Minibinder mutations against a bacterial YdhG-like domain

A cysteine at the very end of the chain marked the binding site on this target, a bacterial YdhG-like domain-containing protein. From that tail, the site ran across a partly hydrophobic helix to a neighbouring helix bearing acidic side chains. All structures and changes in binding described here were computed, and none was measured.

Target sequence: MDVLVKNKVDLYPREAVSVLIQIRQAIYDIADEYQLGNVEETLKWGQPSYLVKGGSTVRFDWNPDFPERCFVFFHCQTKLVETFREVYGDQLEYQGKRAIVLRIKAPFPSVQLTHCLSLALRYHSLKQLPLLGC

Starting binder, 76 residues: GEEADEKFQKELTAVVTTPEAKMAWVFDRLQFIGFAARFIKRNAEADPGDLKQFKADLEYLRNFSERSLRHMIKLL

Computed backbone of the complex, before any changes:
Amino acid sequence: MDVLVKNKVDLYPREAVSVLIQIRQAIYDIADEYQLGNVEETLKWGQPSYLVKGGSTVRFDWNPDFPERCFVFFHCQTKLVETFREVYGDQLEYQGKRAIVLRIKAPFPSVQLTHCLSLALRYHSLKQLPLLGC
Amino acid sequence: GEEADEKFQKELTAVVTTPEAKMAWVFDRLQFIGFAARFIKRNAEADPGDLKQFKADLEYLRNFSERSLRHMIKLL
């Protein structure tokens, strides 16, 4: 784990760390499955951030003002969140055009979220397809 | 829902039109389904006491797979 990311994650409650680790695991597994190369893990705006060549950045956040939820952010100028909303509807929770919202007390929506992450990491190869090829 | 599913199918059918493009789309969806199954299995092996999450993961995969197969069959 990147040192700056680890320092930030050490400030999260255990439940938020568990959500991040599952997202991080999914990202690295996707990069391996589709042979996307090296995953760049950094802090961006104080948030754990993940990028591969040909993808769009995925960011994670937990905020003490909303201790029961985590956010997975996507670049607002992509069609990622609008596509997720169209495909998944109320199977996932969203915030605007920027985020998927995860409730720490609910089961982790591993398949739907992992699919959304795969679309982000493969974004530029998929962006010409309707609904990113969903 | 059902309206979003029909809208997706309509847009997909309008753009993915050649046999080659249809097969590429179907193969990519099948690749993800296989990956998701392996991912769920690996996560369950790492935390075998969390049956609530394992059951939820299986349900999510079932829903994703059934929707995907319906779209694949209708596209072809």

Binder helix 1 lay against the target's tail, helix 2 reached across to the acidic residues, and helix 3 covered target P107 to Q112. Each mutant was compared with the parent, meaning the best design up to that point. Mutations always refer to the binder.

The first mutant was E11->V + F39->S. E11 had grazed target P130, and F39 had packed on target Q25 and A26. The mutations were predicted to leave affinity about the same, and the parent stayed. S39 made no steady contact, while V11 packed on target L131. Either the ring was dispensable or the valine made up for it.

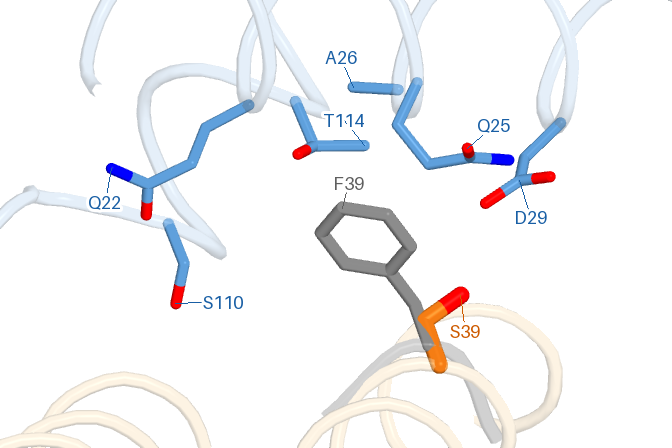
F39->S near target Q25 and A26, with the old side chain gray, the new one orange and target residues blue. Here and below, any dashes link polar atoms that lie close in one sampled model; the text follows the consensus of the predictions, so the two can differ.

In R38->L + F64->M, binder R38 had formed a salt bridge with target E33, and F64 had rested on target V111 and H115. Predicted affinity fell far below the parent's. No reliable bound structure emerged, so lost charge pairing and lost aromatic packing both remained possible causes.

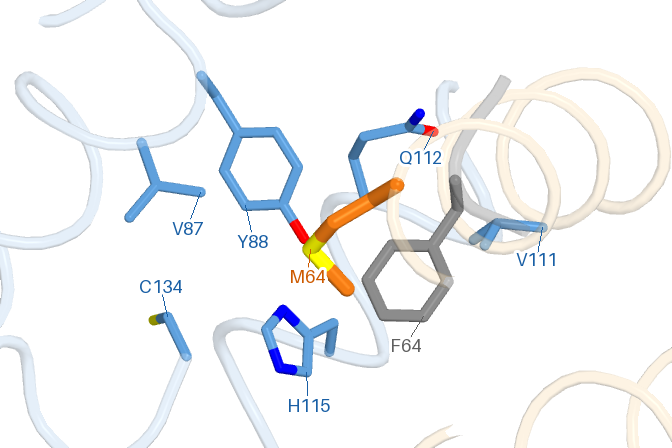
F64->M laid onto the parent's pose, near target V111 and H115.

L61->M + R67->E changed helix 3 residues that had only brushed target V111 and V87, respectively. The computed verdict was a large loss. The mutant could not be placed with confidence, and such slight original contacts did not explain why.

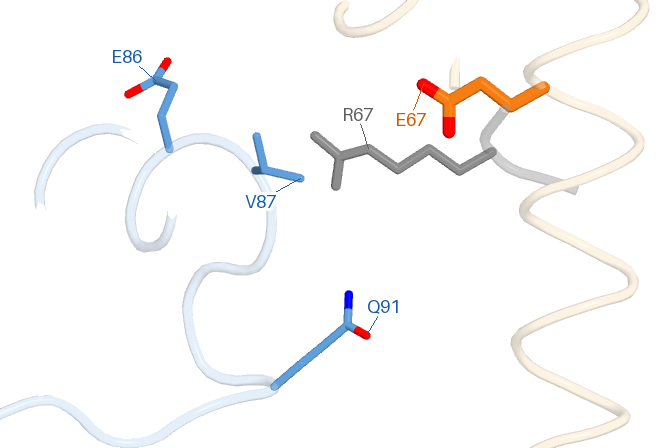
R67->E beside target E86, V87 and Q91.

F32->A + Y60->F altered rings that had lain on target T114 and H115 (F32) and on P109, V111 and Q112 (Y60). The binder was predicted to underperform the parent by far. F60 still packed on V111 and Q112, but A32 merely grazed target Y34. Removing a large ring from the middle of the interface seemed the likelier cause.

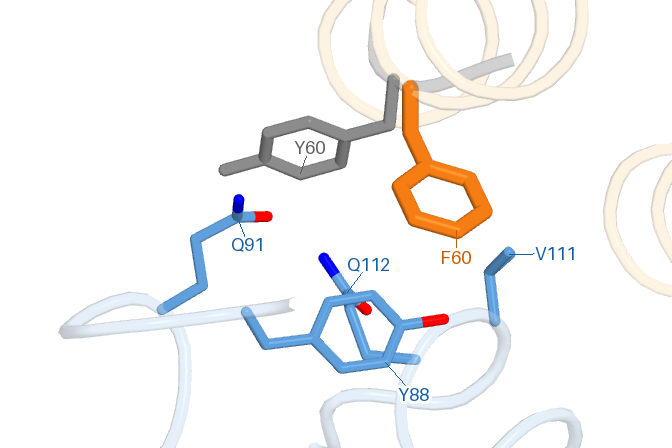
Y60->F near target Y88, V111 and Q112, with the old binder laid onto the new pose.

Next came F8->M + F39->Y. F8 had packed on target L131 and C134, and F39 on Q25 and A26. The pair was predicted to spare affinity, and the parent was kept. M8 preserved the tail contacts and added G133, while Y39 stayed on A26 and hydrogen-bonded to the backbone of target Q22. Flexible methionine apparently fitted the tail about as well as a ring.

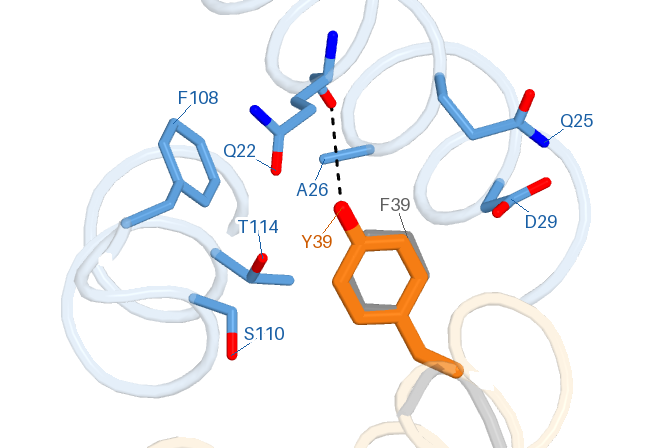
F39->Y near target Q22, Q25 and A26.

In F35->S + Q53->R, binder F35 had sat among target D29, I30, E33 and T114. Q53 had packed on target P107 and F108 and bonded to the F108 backbone. Predicted affinity was greatly diminished. S35 reached only E33, with a hydrogen bond, and R53 barely met the target. A small polar group was probably a poor cover for I30, though the loosened loop could also have mattered.

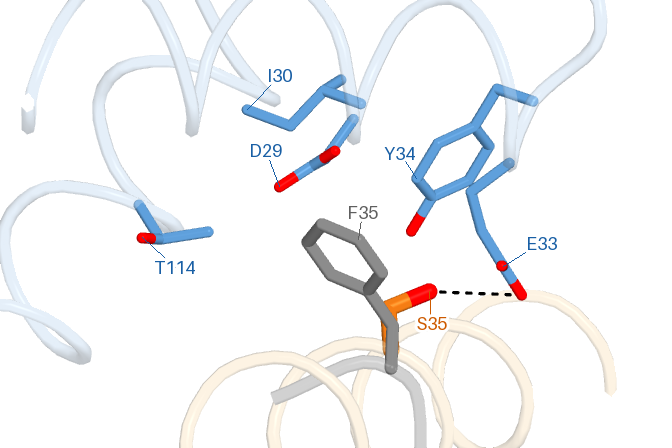
F35->S among target D29, I30, E33 and T114.

R29->Y + R67->L replaced an arginine that had packed on target C134 and bonded to its backbone, and another that had skimmed V87. The prediction was a heavy loss, with no dependable binding pose. Both mutants that changed R67 had now fared badly, but its light contact offered no explanation and each carried a second mutation.

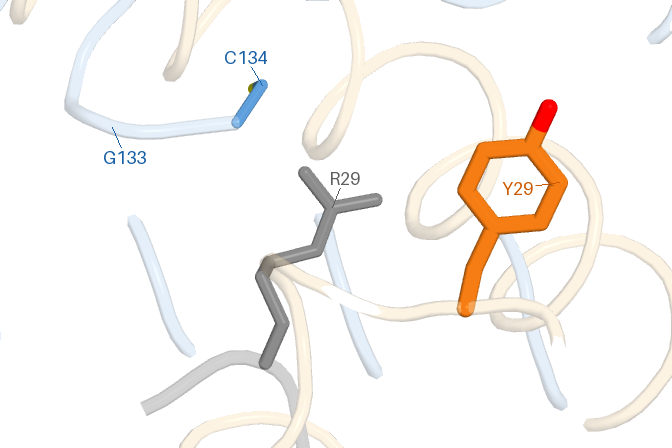
R29->Y laid onto the parent's pose, beside target G133 and C134.

F8->I + F39->S revisited the rings on target L131 and C134 (F8) and on Q25 and A26 (F39). The model ranked this binder far below the parent and found no convincing pose. Since S39 had been tolerated alongside V11, suspicion fell on I8, whose branched shape may have suited the tail less well than methionine.

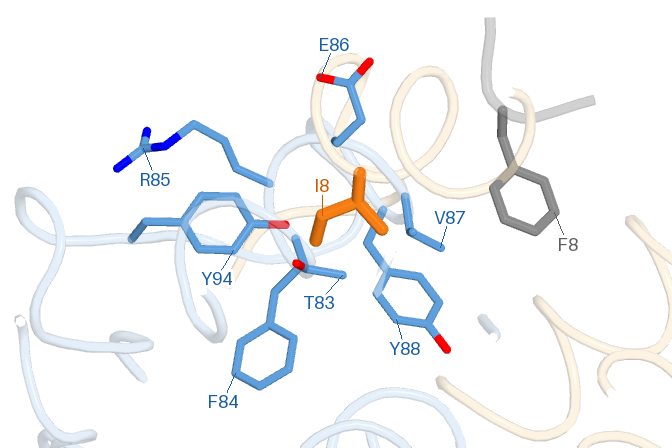
F8->I laid onto the parent's pose, with target T83 to Y88 and Y94.

In E11->W + F64->Q, binder E11 had been at the fringe of target P130, and F64 on V111 and H115. The mutations were predicted to compromise affinity. W11 packed on target L129 and P130, but Q64 only grazed Y88 and H115. Extra packing on the tail seemingly did not repay the loss of the ring.

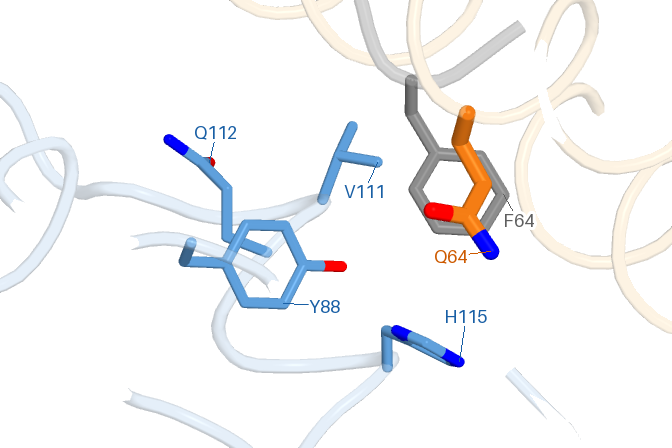
F64->Q near target Y88, V111 and H115.

Q31->R + D47->N changed a helix 2 glutamine that had hydrogen-bonded to target E33 and packed on Y34, plus a loop residue with no steady contact. Predicted affinity improved, and this mutant became the parent. R31 kept the Y34 packing, formed a salt bridge with E33 and bonded to its backbone. Charge pairing was a plausible reason, although N47, still out of contact, also made the binder less negative.

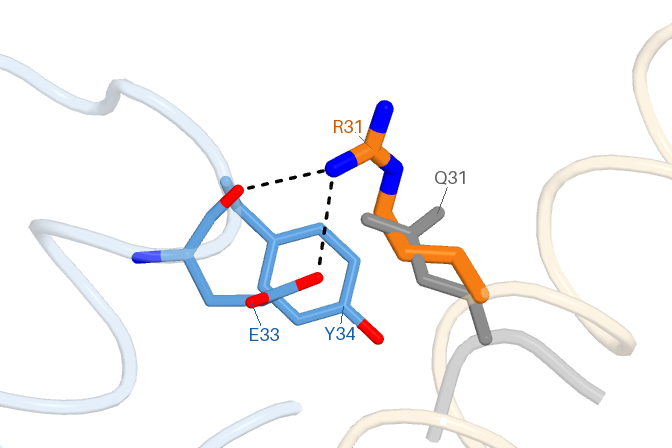
Q31->R beside target E33 and Y34.

In F35->K + F64->Y, binder F35 had covered target D29, I30, E33 and T114, and F64 had leaned on H115. The computed result was a severe loss, with no trustworthy pose. Despite the acids nearby, lysine may have been a poor substitute for a flat hydrophobic face over I30.

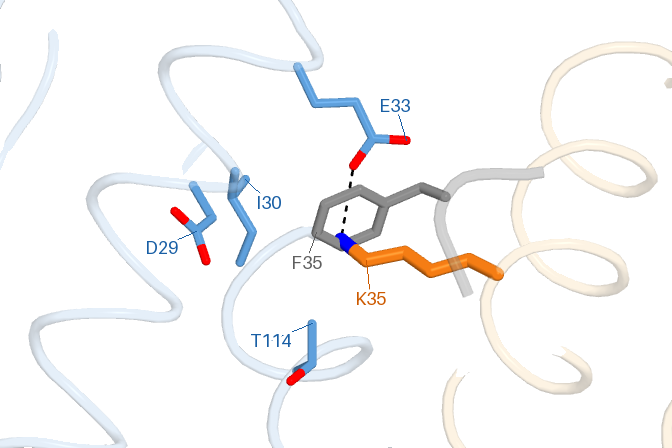
F35->K among target D29, I30, E33 and T114.

F27->L + Y60->E paired a residue lacking steady target contact with a tyrosine that had bonded to target Y88 and packed on Y88, V111 and Q112. The binder was predicted to outperform the parent and replaced it. E60 packed on P109, V111 and Q112 and hydrogen-bonded to the backbone of the latter two. These begin a target helix, where exposed backbone NH groups suit a carboxylate. L27 remained off the target, but an indirect contribution was not excluded.

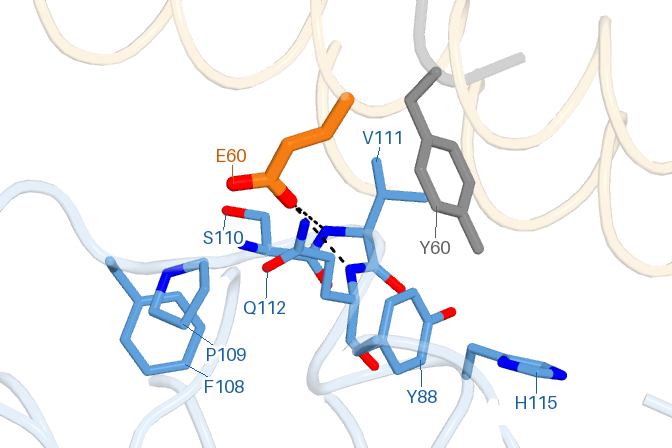
Y60->E near target P109, S110, V111 and Q112.

In F39->M + K52->E, binder F39 had touched target Q25, A26 and S110, and K52 had brushed P107. The mutations left predicted affinity about level, so the parent stood. M39 shifted onto S110, V111 and T114, and E52 packed on P107. Position 39 seemed able to settle against either target helix.

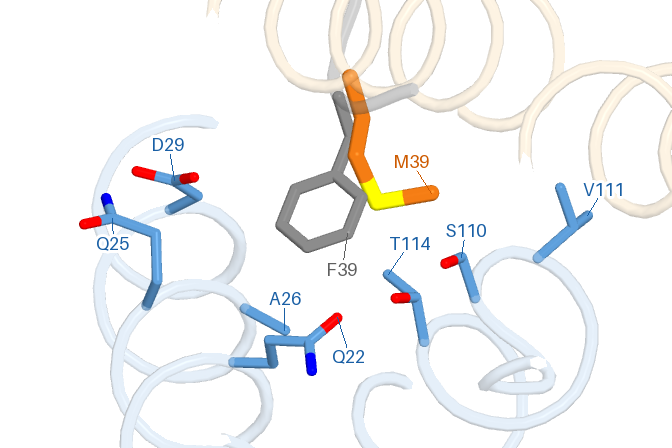
F39->M near target Q25, A26, S110, V111 and T114.

F35->I + R42->L replaced the ring on target D29, I30, E33 and T114 and the arginine paired with D29. Predicted affinity declined. I35 packed on I30, E33 and Y34, while L42 made no steady contact. Binder R38 switched to D29, and both it and R31 lost their salt bridges to E33. Weaker charge pairing and a smaller side chain at 35 could each have contributed.

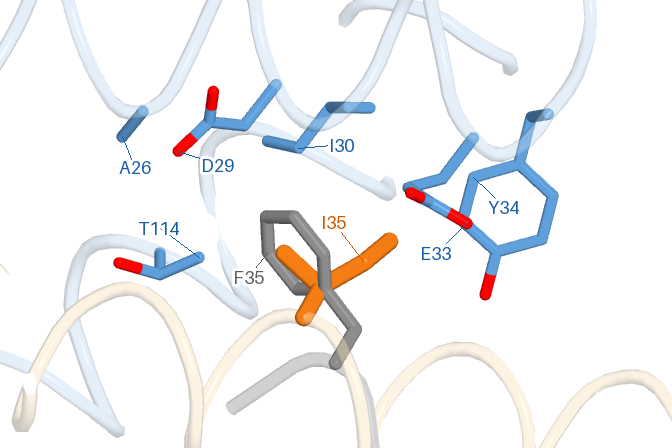
F35->I near target I30, E33 and Y34.

In W25->Q + E60->L, binder W25 had bonded to the backbone of target G133, and E60 to that of V111 and Q112. The modelled outcome was a loss. L60 kept the packing on P109, V111 and Q112 but lacked the carboxylate. Q25 of the binder barely reached G133, and F8 came away from the tail, suggesting that the tryptophan had helped hold this end together.

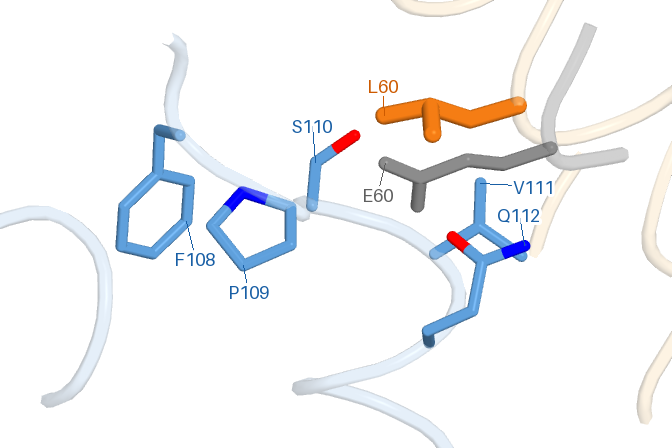
E60->L near target P109, V111 and Q112.

F35->Q + A56->D altered the ring over target D29, I30, E33 and T114 and an alanine just touching P107. This binder fell far short of the parent in the prediction. Q35 packed only on E33, and D56 still just touched P107. Uncovering I30 was the likelier cause, as every replacement of F35 had come with a loss, though never as a lone mutation.

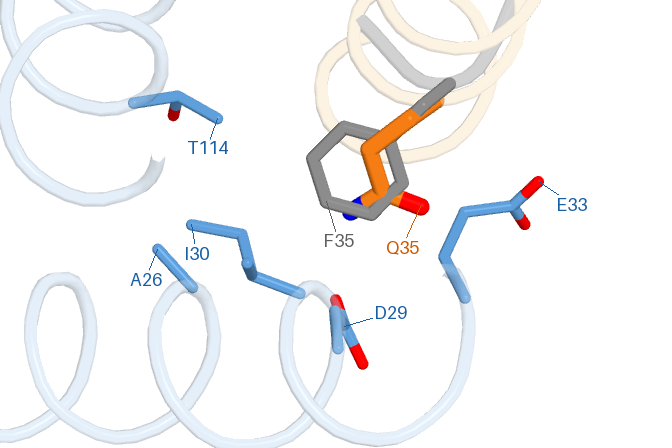
F35->Q among target D29, I30, E33 and T114.

In V16->L + E60->W, binder loop residue V16 had made no steady contact, while E60 had capped the target helix at V111 and Q112. Affinity was predicted to be about unchanged, and neither mutation was kept. L16 grazed target L129, and W60 packed on V111 and Q112 without the backbone bonds. Broad packing, or help from L16, may have offset the missing cap.

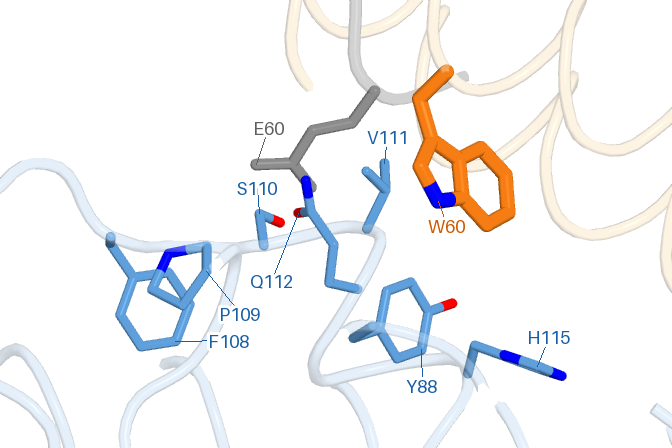
E60->W near target Y88, V111 and Q112.

R29->Q + R31->Q exchanged the arginines on target C134 (R29) and on E33 and Y34 (R31). Predicted affinity was retained, and the parent stayed. Binder Q29 bonded to the backbone of target G133, and Q31 bonded to E33 while packing on Y34. Neutral hydrogen bonds apparently sufficed, which cautioned against crediting the earlier gain to the R31 salt bridge alone.

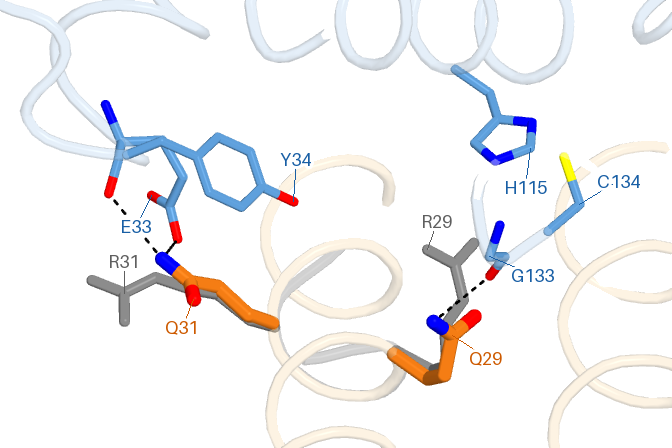
R31->Q and R29->Q with target E33, Y34, G133 and C134.

In V16->L + F64->Y, binder V16 had lacked steady contact, and F64 had packed on target V111 and H115. The computed verdict was a gain, and both mutations were kept. Y64 stayed on H115 and hydrogen-bonded to the backbone of target C134. L16 grazed L129, and binder L12 came to pack on P130. Both changes may have helped secure the tail. The result also pointed to K35 as the main problem in the earlier mutant carrying Y64.

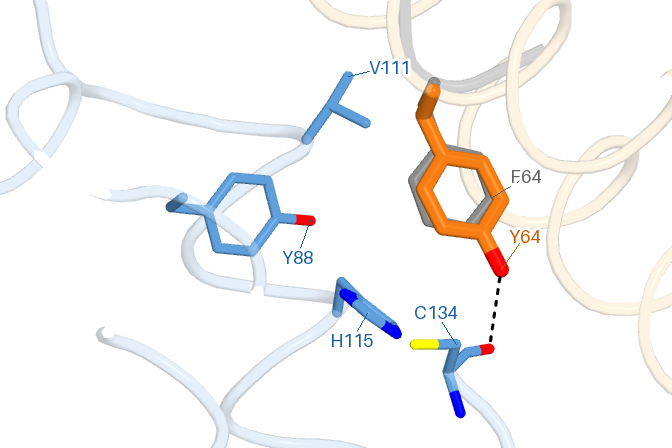
F64->Y near target V111, H115 and C134.

That mutant was the best overall and was predicted to bind far better than the start, with a confidently modelled interface. It carried V16->L + F27->L + Q31->R + D47->N + Y60->E + F64->Y.

Final binder: GEEADEKFQKELTAVLTTPEAKMAWVLDRLRFIGFAARFIKRNAEANPGDLKQFKADLEELRNYSERSLRHMIKLL

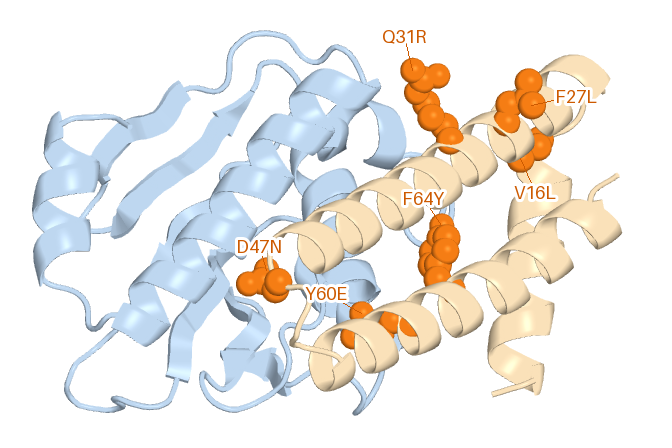
The final complex, with the target pale blue, the binder pale orange and side chains that differ from the start as orange spheres.

Although mutations always came in pairs, the predictions favored an aromatic core: binder F35 over target I30, F32 on T114 and H115, and a ring at 64, with tyrosine also reaching C134. At the tail they favored phenylalanine or methionine at 8 and tryptophan at 25. Around the core, the better designs kept R38 and R42 facing target E33 and D29, arginine or glutamine at 31, and Q53 on the F108 loop. Glutamate or tryptophan at 60 suited the helix start at V111 and Q112, while position 39 was permissive. The predictions argued against small or polar replacements for the core rings and against isoleucine at 8, and less certainly against removing R38, R42 or R67.